A protein surface that mixes charged side chains, exposed backbone and nonpolar patches poses a double problem: a binder must fit its shape and also compensate the polar groups that it strips of water. Here the surface belonged to a bacterial DUF1330 domain-containing protein, and the binder was a nanobody. Nothing was measured in a laboratory, so every structure and every effect described is a computed prediction.

The target sequence was: MAAYIIFDVEVTKPEMADDYLKLANESLTPFQSKTIVHGGVVEVLEGDWEPERVVVVEFESMEQARQWYMSPAYTKAKDILRRAASCNVILIEGV

The starting nanobody was: QVQLVESGGGLVQAGDSLRLSCAASGLTGYIGLSGWFRQAPGREREFVASITKGRKRTYGTDSVKGRFAISRDNAKNTMYLQMNSLKPEDTAVYYCAADDLSLYRYGWDYWGQGTQVTVSS

A model of the two together, with the target as the first chain:
Amino acid sequence: MAAYIIFDVEVTKPEMADDYLKLANESLTPFQSKTIVHGGVVEVLEGDWEPERVVVVEFESMEQARQWYMSPAYTKAKDILRRAASCNVILIEGV
Amino acid sequence: QVQLVESGGGLVQAGDSLRLSCAASGLTGYIGLSGWFRQAPGREREFVASITKGRKRTYGTDSVKGRFAISRDNAKNTMYLQMNSLKPEDTAVYYCAADDLSLYRYGWDYWGQGTQVTVSS
């Protein structure tokens, strides 16, 4: 079953966040993944969630997604993101 | 596709307050992080303050901390900078800027033309 990591990212330091993006993209190379959403217009149809920048990355499985998220390469990128942004991140199994 | 227009600048005396506005038009749904920069004569443009679209988290440079407050009204597509306790050192052209959420990168993609703030002693 495919799996999805969903980010809601509030960037406060865009230049530092761009450095994160470069390292994050490099960290995905050993994994079979596809970025299917990266930004774009968010339309809130109901509820009080007000997301900023939404990113969705598709993986072959929950295990692959978890391995990437915990990988040393992504952990290095994540340290940069934490200084440049506030985010909420979830991993969810698809159908 | 997004245009930003500043207003509210002018000549004031030290200790005075001003409120700057930044009105956005065009494809405003793509606007995310918004902020203010300033440039004094003979100096490089410097960051002043920023505010996120969703949770409206703010960040401001140390030299204005406690004196300037940034806010935004997403329904009106307008961002504000409340400047209190102004000092001659705050004299500059103030620019509003915004990122474009639709781009596969992070950066300041849109800029206004600037509004002059002059603080006399």

Residues are numbered sequentially along each chain, not by an antibody scheme. In the starting model, the binder's CDR2 met an acidic stretch of the target containing D8, E10 and E52. CDR3 lay against target G40, R53 and the helical residues from P14 to L21, while CDR1 touched target V41 and V11 to P14. Every mutation was made on the incumbent, the best design up to that point, and judged against it.

The binder bearing G32L in CDR1 and Y106W in CDR3 was predicted to engage the target less tightly than the incumbent. G32 had only grazed target E52, whereas Y106 had nestled among target V11, P14, A17, D18, L21 and R53, its backbone hydrogen-bonded to D18. The variant could not be placed reliably. Both mutations added bulk, so crowding at either position was plausible.

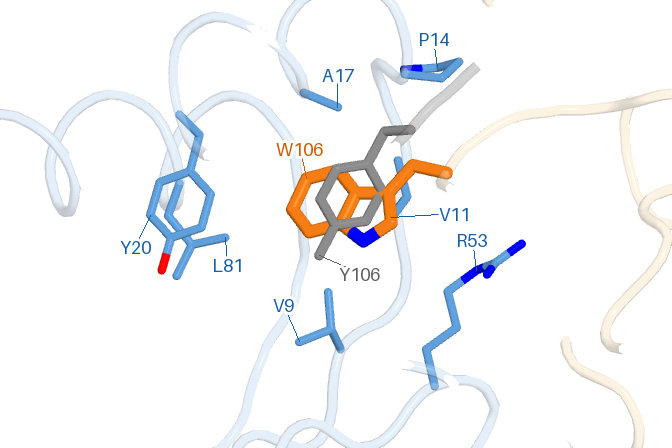
Y106W is shown near target V11, P14, A17 and R53, with the old side chain gray, the new one orange and target residues blue, as in all the close-ups. Only one of the repeated predictions is pictured each time, with dashes for its possible hydrogen bonds; a bond that most other predictions lack is treated as absent in the text.

The CDR3 mutations L103Y and Y104Q together compromised predicted affinity. L103 had bonded to target R53 through its backbone, and Y104 had rested against target L21 and H38. With no trustworthy model of the new complex, the loss of the ring at 104 and the arrival of one at 103 remained equally possible causes.

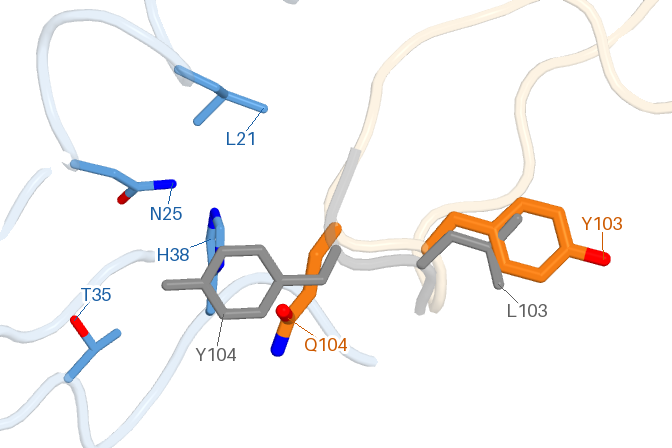
L103Y and Y104Q are shown with target L21, N25, T35 and H38.

Under the S102T variant, the modelled interaction was essentially unaffected. This CDR3 serine had scarcely reached target G40, and threonine, with its extra methyl group, packed against it. The added contact was apparently too modest to matter, and the mutation was not kept.

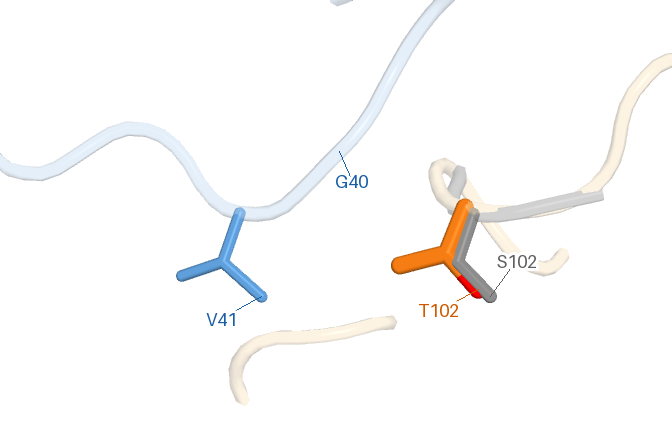
S102T is shown beside target G40 and V41.

The binder bearing Y104F was expected to hold the target less tightly. Tyrosine had lain against target L21 and H38, but with phenylalanine no dependable binding geometry emerged. Since only the hydroxyl had been removed, a ring alone seemed insufficient. Polar neighbours such as target N25 and H38 might favor a side chain that can also hydrogen-bond.

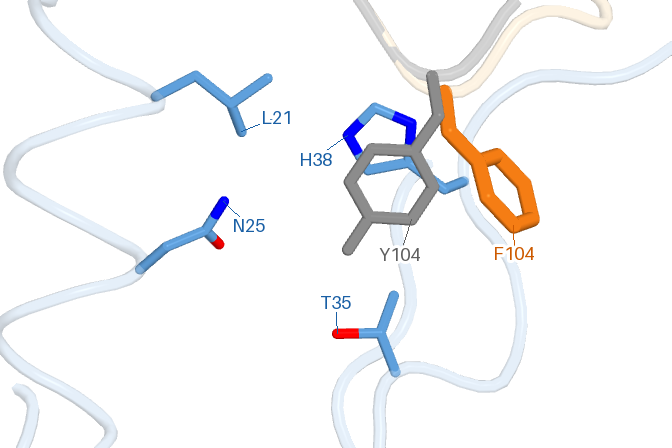
Y104F is shown among target L21, N25, T35 and H38.

The G54N mutation in CDR2 boosted predicted affinity. Glycine had offered only a backbone hydrogen bond to target E52. Asparagine preserved it and added bonds to target E10 and the backbone of target E50, probably because a neutral amide can donate hydrogen bonds among acidic residues without repelling them. The loop's other contacts shifted: binder T52 moved from target E10 to E52, binder K56 formed a salt bridge with E10, and binder R55 lost its bridge to target D8. This variant became the incumbent.

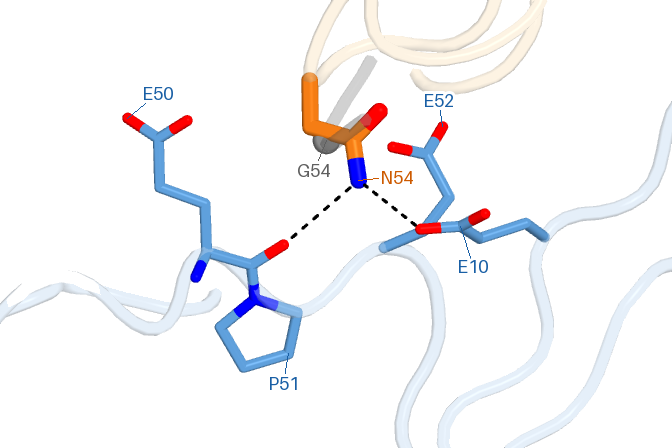
G54N is shown with target E10, E50, P51 and E52.

With D99E in CDR3, the computed interaction was much as before. Glutamate, longer by a methylene, maintained the salt bridge that aspartate had made with target R53, suggesting that either acid could reach. The bridge between binder K56 and target E10 disappeared at no evident cost. The incumbent stood.

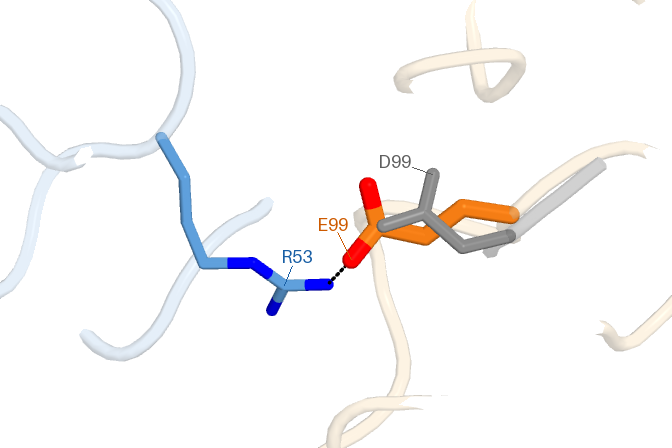
D99E is shown opposite target R53.

The binder bearing G29L in CDR1 was predicted to engage the target about as tightly as the incumbent. Like glycine, leucine merely brushed target V41, and a hydrophobic side chain earns little unless it is buried. Binder K56 lost its bridge to target E10, and binder L101 its backbone bond to target R53. The mutation was set aside.

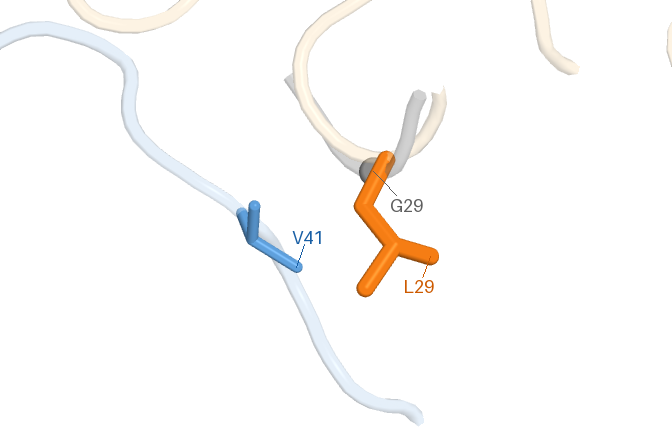
G29L is shown near target V41.

Combining L33I in CDR1 with R57F in CDR2 lowered the expected affinity. Isoleucine retained leucine's packing on target T12 and P14 and gained a backbone bond to target E52, but no longer reached target V11. Phenylalanine still lay against target E10 and S86, yet could reproduce neither arginine's salt bridge to the former nor its hydrogen bond to the latter. The K56 bridge and the L101 bond to target R53 also lapsed. Either mutation could have been responsible.

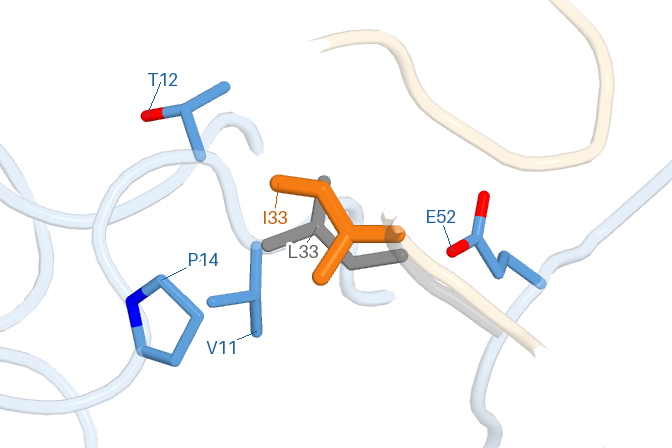
L33I is shown with target V11, T12, P14 and E52.

Under the variant carrying D100E and L103Y, the interaction was predicted to be disfavored. Both original CDR3 residues had made backbone hydrogen bonds to target R53, and their replacements hardly touched it. Binder L101 also lost its main-chain bond with target G40, L33 its packing on target V11, and K56 its bridge. The larger side chains may have displaced the loop, showing how a mutation can disturb bonds made by the backbone.

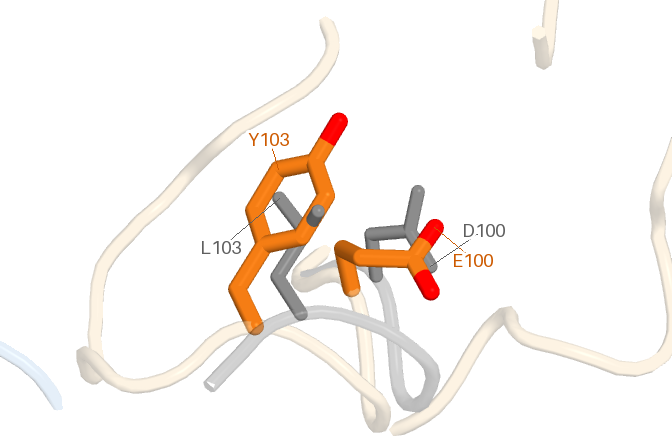
D100E and L103Y are shown, with no target residue near enough to be drawn.

The binder bearing K56G and Y59E in CDR2 was predicted to engage the target far more tightly. Glycine gave up lysine's salt bridge to target E10, while glutamate rested on target T12 where tyrosine had rested on target K13. Binder T52 returned from target E52 to hydrogen-bond with E10, and N54 exchanged its bonds to target E10 and E50 for one to the backbone of target P51. Glycine's flexibility may have let the loop settle, and an acid may have suited the vicinity of K13, but the contacts did not readily explain so large a gain. Both mutations passed into the new incumbent.

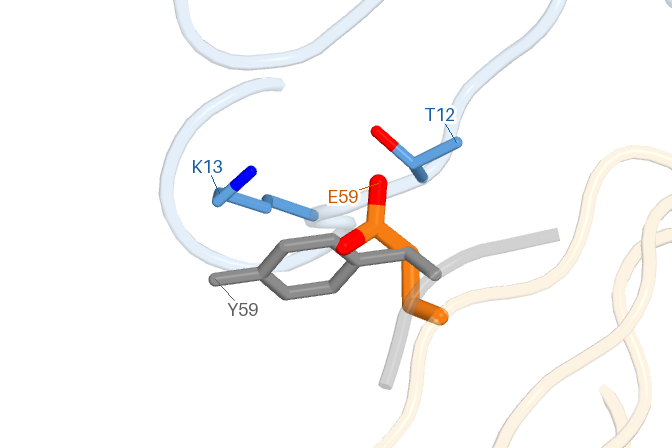
Y59E is shown with target T12 and K13.

The CDR1 mutations G29S and L33E compromised modelled affinity. Serine remained as remote from target V41 as glycine had been, and glutamate took over leucine's contacts with target T12 and P14. A charge against this largely nonpolar patch would be costly to desolvate, although its effect was not tested alone. Binder D100 and L101 also lost their backbone bonds to target R53.

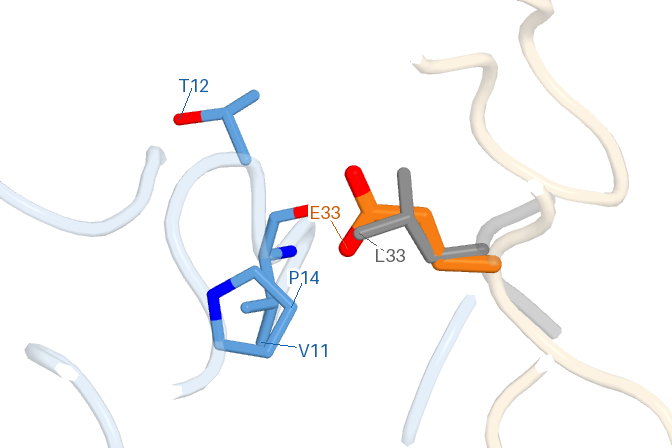
L33E is shown against target V11, T12 and P14.

With D99E and L101I together in CDR3, the computed interaction was favored. E99 preserved the salt bridge to target R53. Isoleucine kept leucine's backbone bonds to target G40 and R53 and its packing on R53, and now packed on G40 as well. Binder R105 gained a backbone bond to R53 as D100 lost one. Because D99E had been neutral on an earlier incumbent, the β-branched isoleucine was the likelier contributor, though cooperation could not be excluded. Both were carried forward.

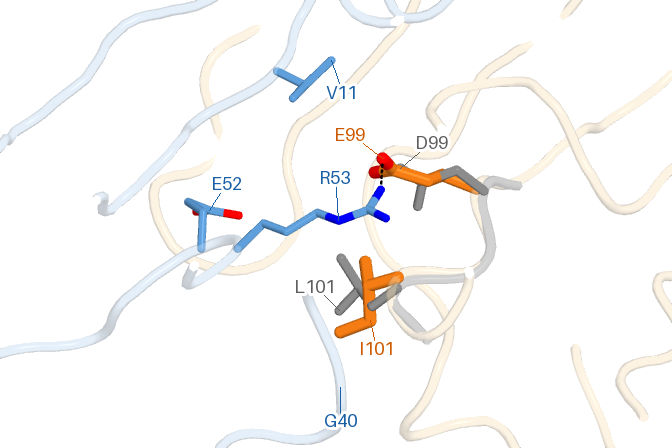
D99E and L101I are shown with target V11, G40, E52 and R53.

The binder bearing N54D and Y106I was expected to engage the target far less tightly. N54 had bonded to the backbone of target P51 and lain against target E52, while Y106 had filled the hollow between the target's helical residues and R53. No credible pose was obtained. Aspartate put a negative charge in place of a hydrogen-bond donor near acidic residues, and isoleucine removed a broad ring, so both were plausible liabilities.

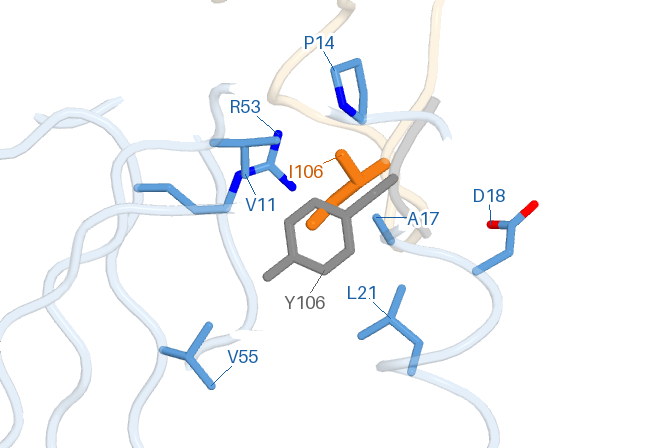
Y106I is shown among target V11, P14, A17, D18, L21 and R53.

Pairing L33I with Y104Q reduced predicted affinity. I33 again fell short of target V11. Glutamine stayed against target H38 but lacked the hydrogen bond that Y104 made to target N25 in the incumbent, a bond that might also account for the earlier Y104F result. Binder I101 lost its hold on target G40 and its backbone bond to R53, and a new salt bridge from binder E59 to target K13 evidently did not compensate.

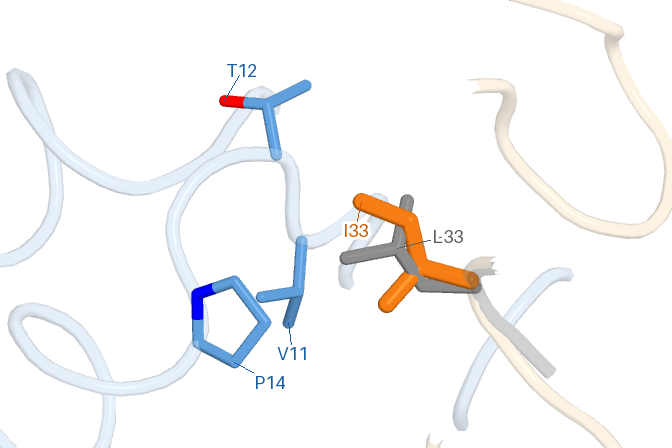
L33I is shown beside target V11, T12 and P14.

Under the Y106R variant, the modelled interaction was strongly disfavored. Tyrosine's extensive packing, which included target V11, P14, L21, H38 and R53, gave way to a complex that could not be positioned with confidence. Arginine would presumably bury a positive charge among nonpolar groups and close to R53. As a lone mutation, it directly showed the prediction's sensitivity to this position.

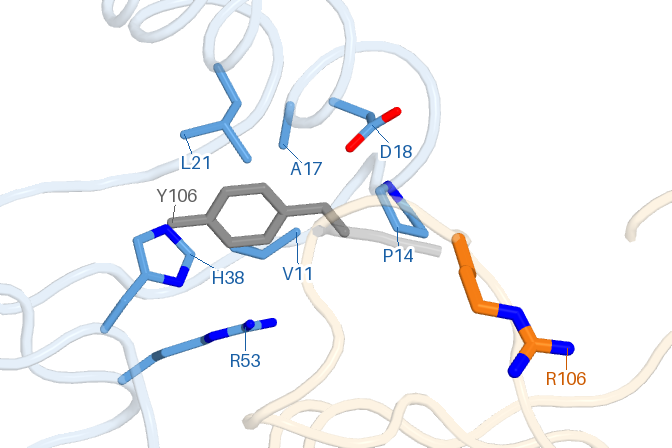
Y106R, laid onto the earlier design's pose, is shown among target V11, P14, A17, D18, L21, H38 and R53.

The binder bearing L33F and Y106L was predicted to grip the target less tightly. F33 touched target V11 and P14 but not T12. L106 reached only target L21 and R53, giving up the rest of tyrosine's packing and the backbone bond to target D18. Binder I101 came away from target G40, and binder R55 traded packing on target E52 for a salt bridge to E10. An underfilled hollow was a reasonable explanation, although L33F may have contributed.

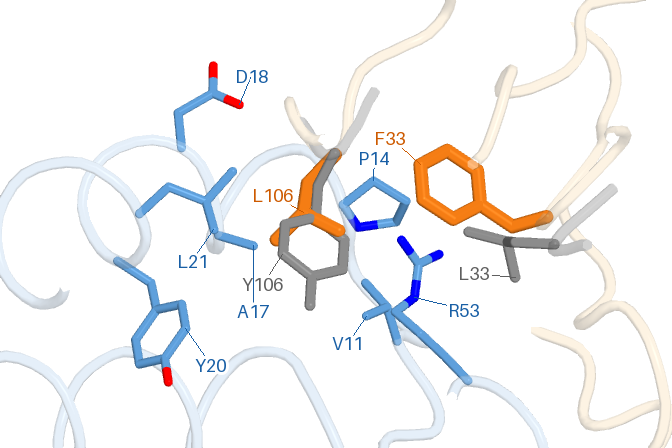
L33F and Y106L are shown with target V11, P14, A17, L21 and R53.

The best design overall therefore carried G54N, K56G, Y59E, D99E and L101I. Its interface was modelled with confidence, and its predicted binding was far better than that of the starting nanobody.

Its sequence was: QVQLVESGGGLVQAGDSLRLSCAASGLTGYIGLSGWFRQAPGREREFVASITKNRGRTEGTDSVKGRFAISRDNAKNTMYLQMNSLKPEDTAVYYCAAEDISLYRYGWDYWGQGTQVTVSS

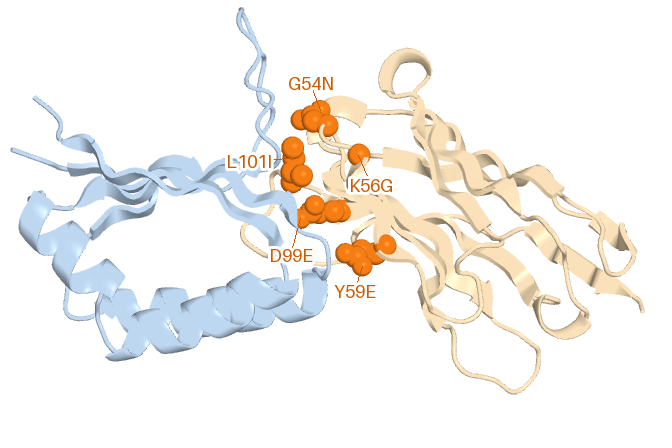
The whole final complex is shown with the target pale blue, the binder pale orange and the side chains that differ from the start as orange spheres.

The predictions favored tyrosine at binder position 106, filling the hollow lined by target V11, P14, A17, L21 and R53, and at 104, where it could both pack on target H38 and bond to N25. Target R53 was best served by an acid at binder position 99 and by CDR3 backbone bonds, with isoleucine at 101 against target G40. Leucine at 33 suited the patch formed by target V11, T12 and P14. Opposite the target's acidic stretch, the favored CDR2 had a neutral amide at 54, retained T52, R55 and R57, and paired glycine at 56 with glutamate at 59. The mutations tried alone at 29 and 102 offered nothing. The changes to avoid were arginine at 106 and loss of the hydroxyl at 104, and, on the weaker evidence of paired mutations, other replacements at 33, 104 or 106, an acid at 54, a leucine at 32, a phenylalanine at 57 and larger side chains at 100 and 103.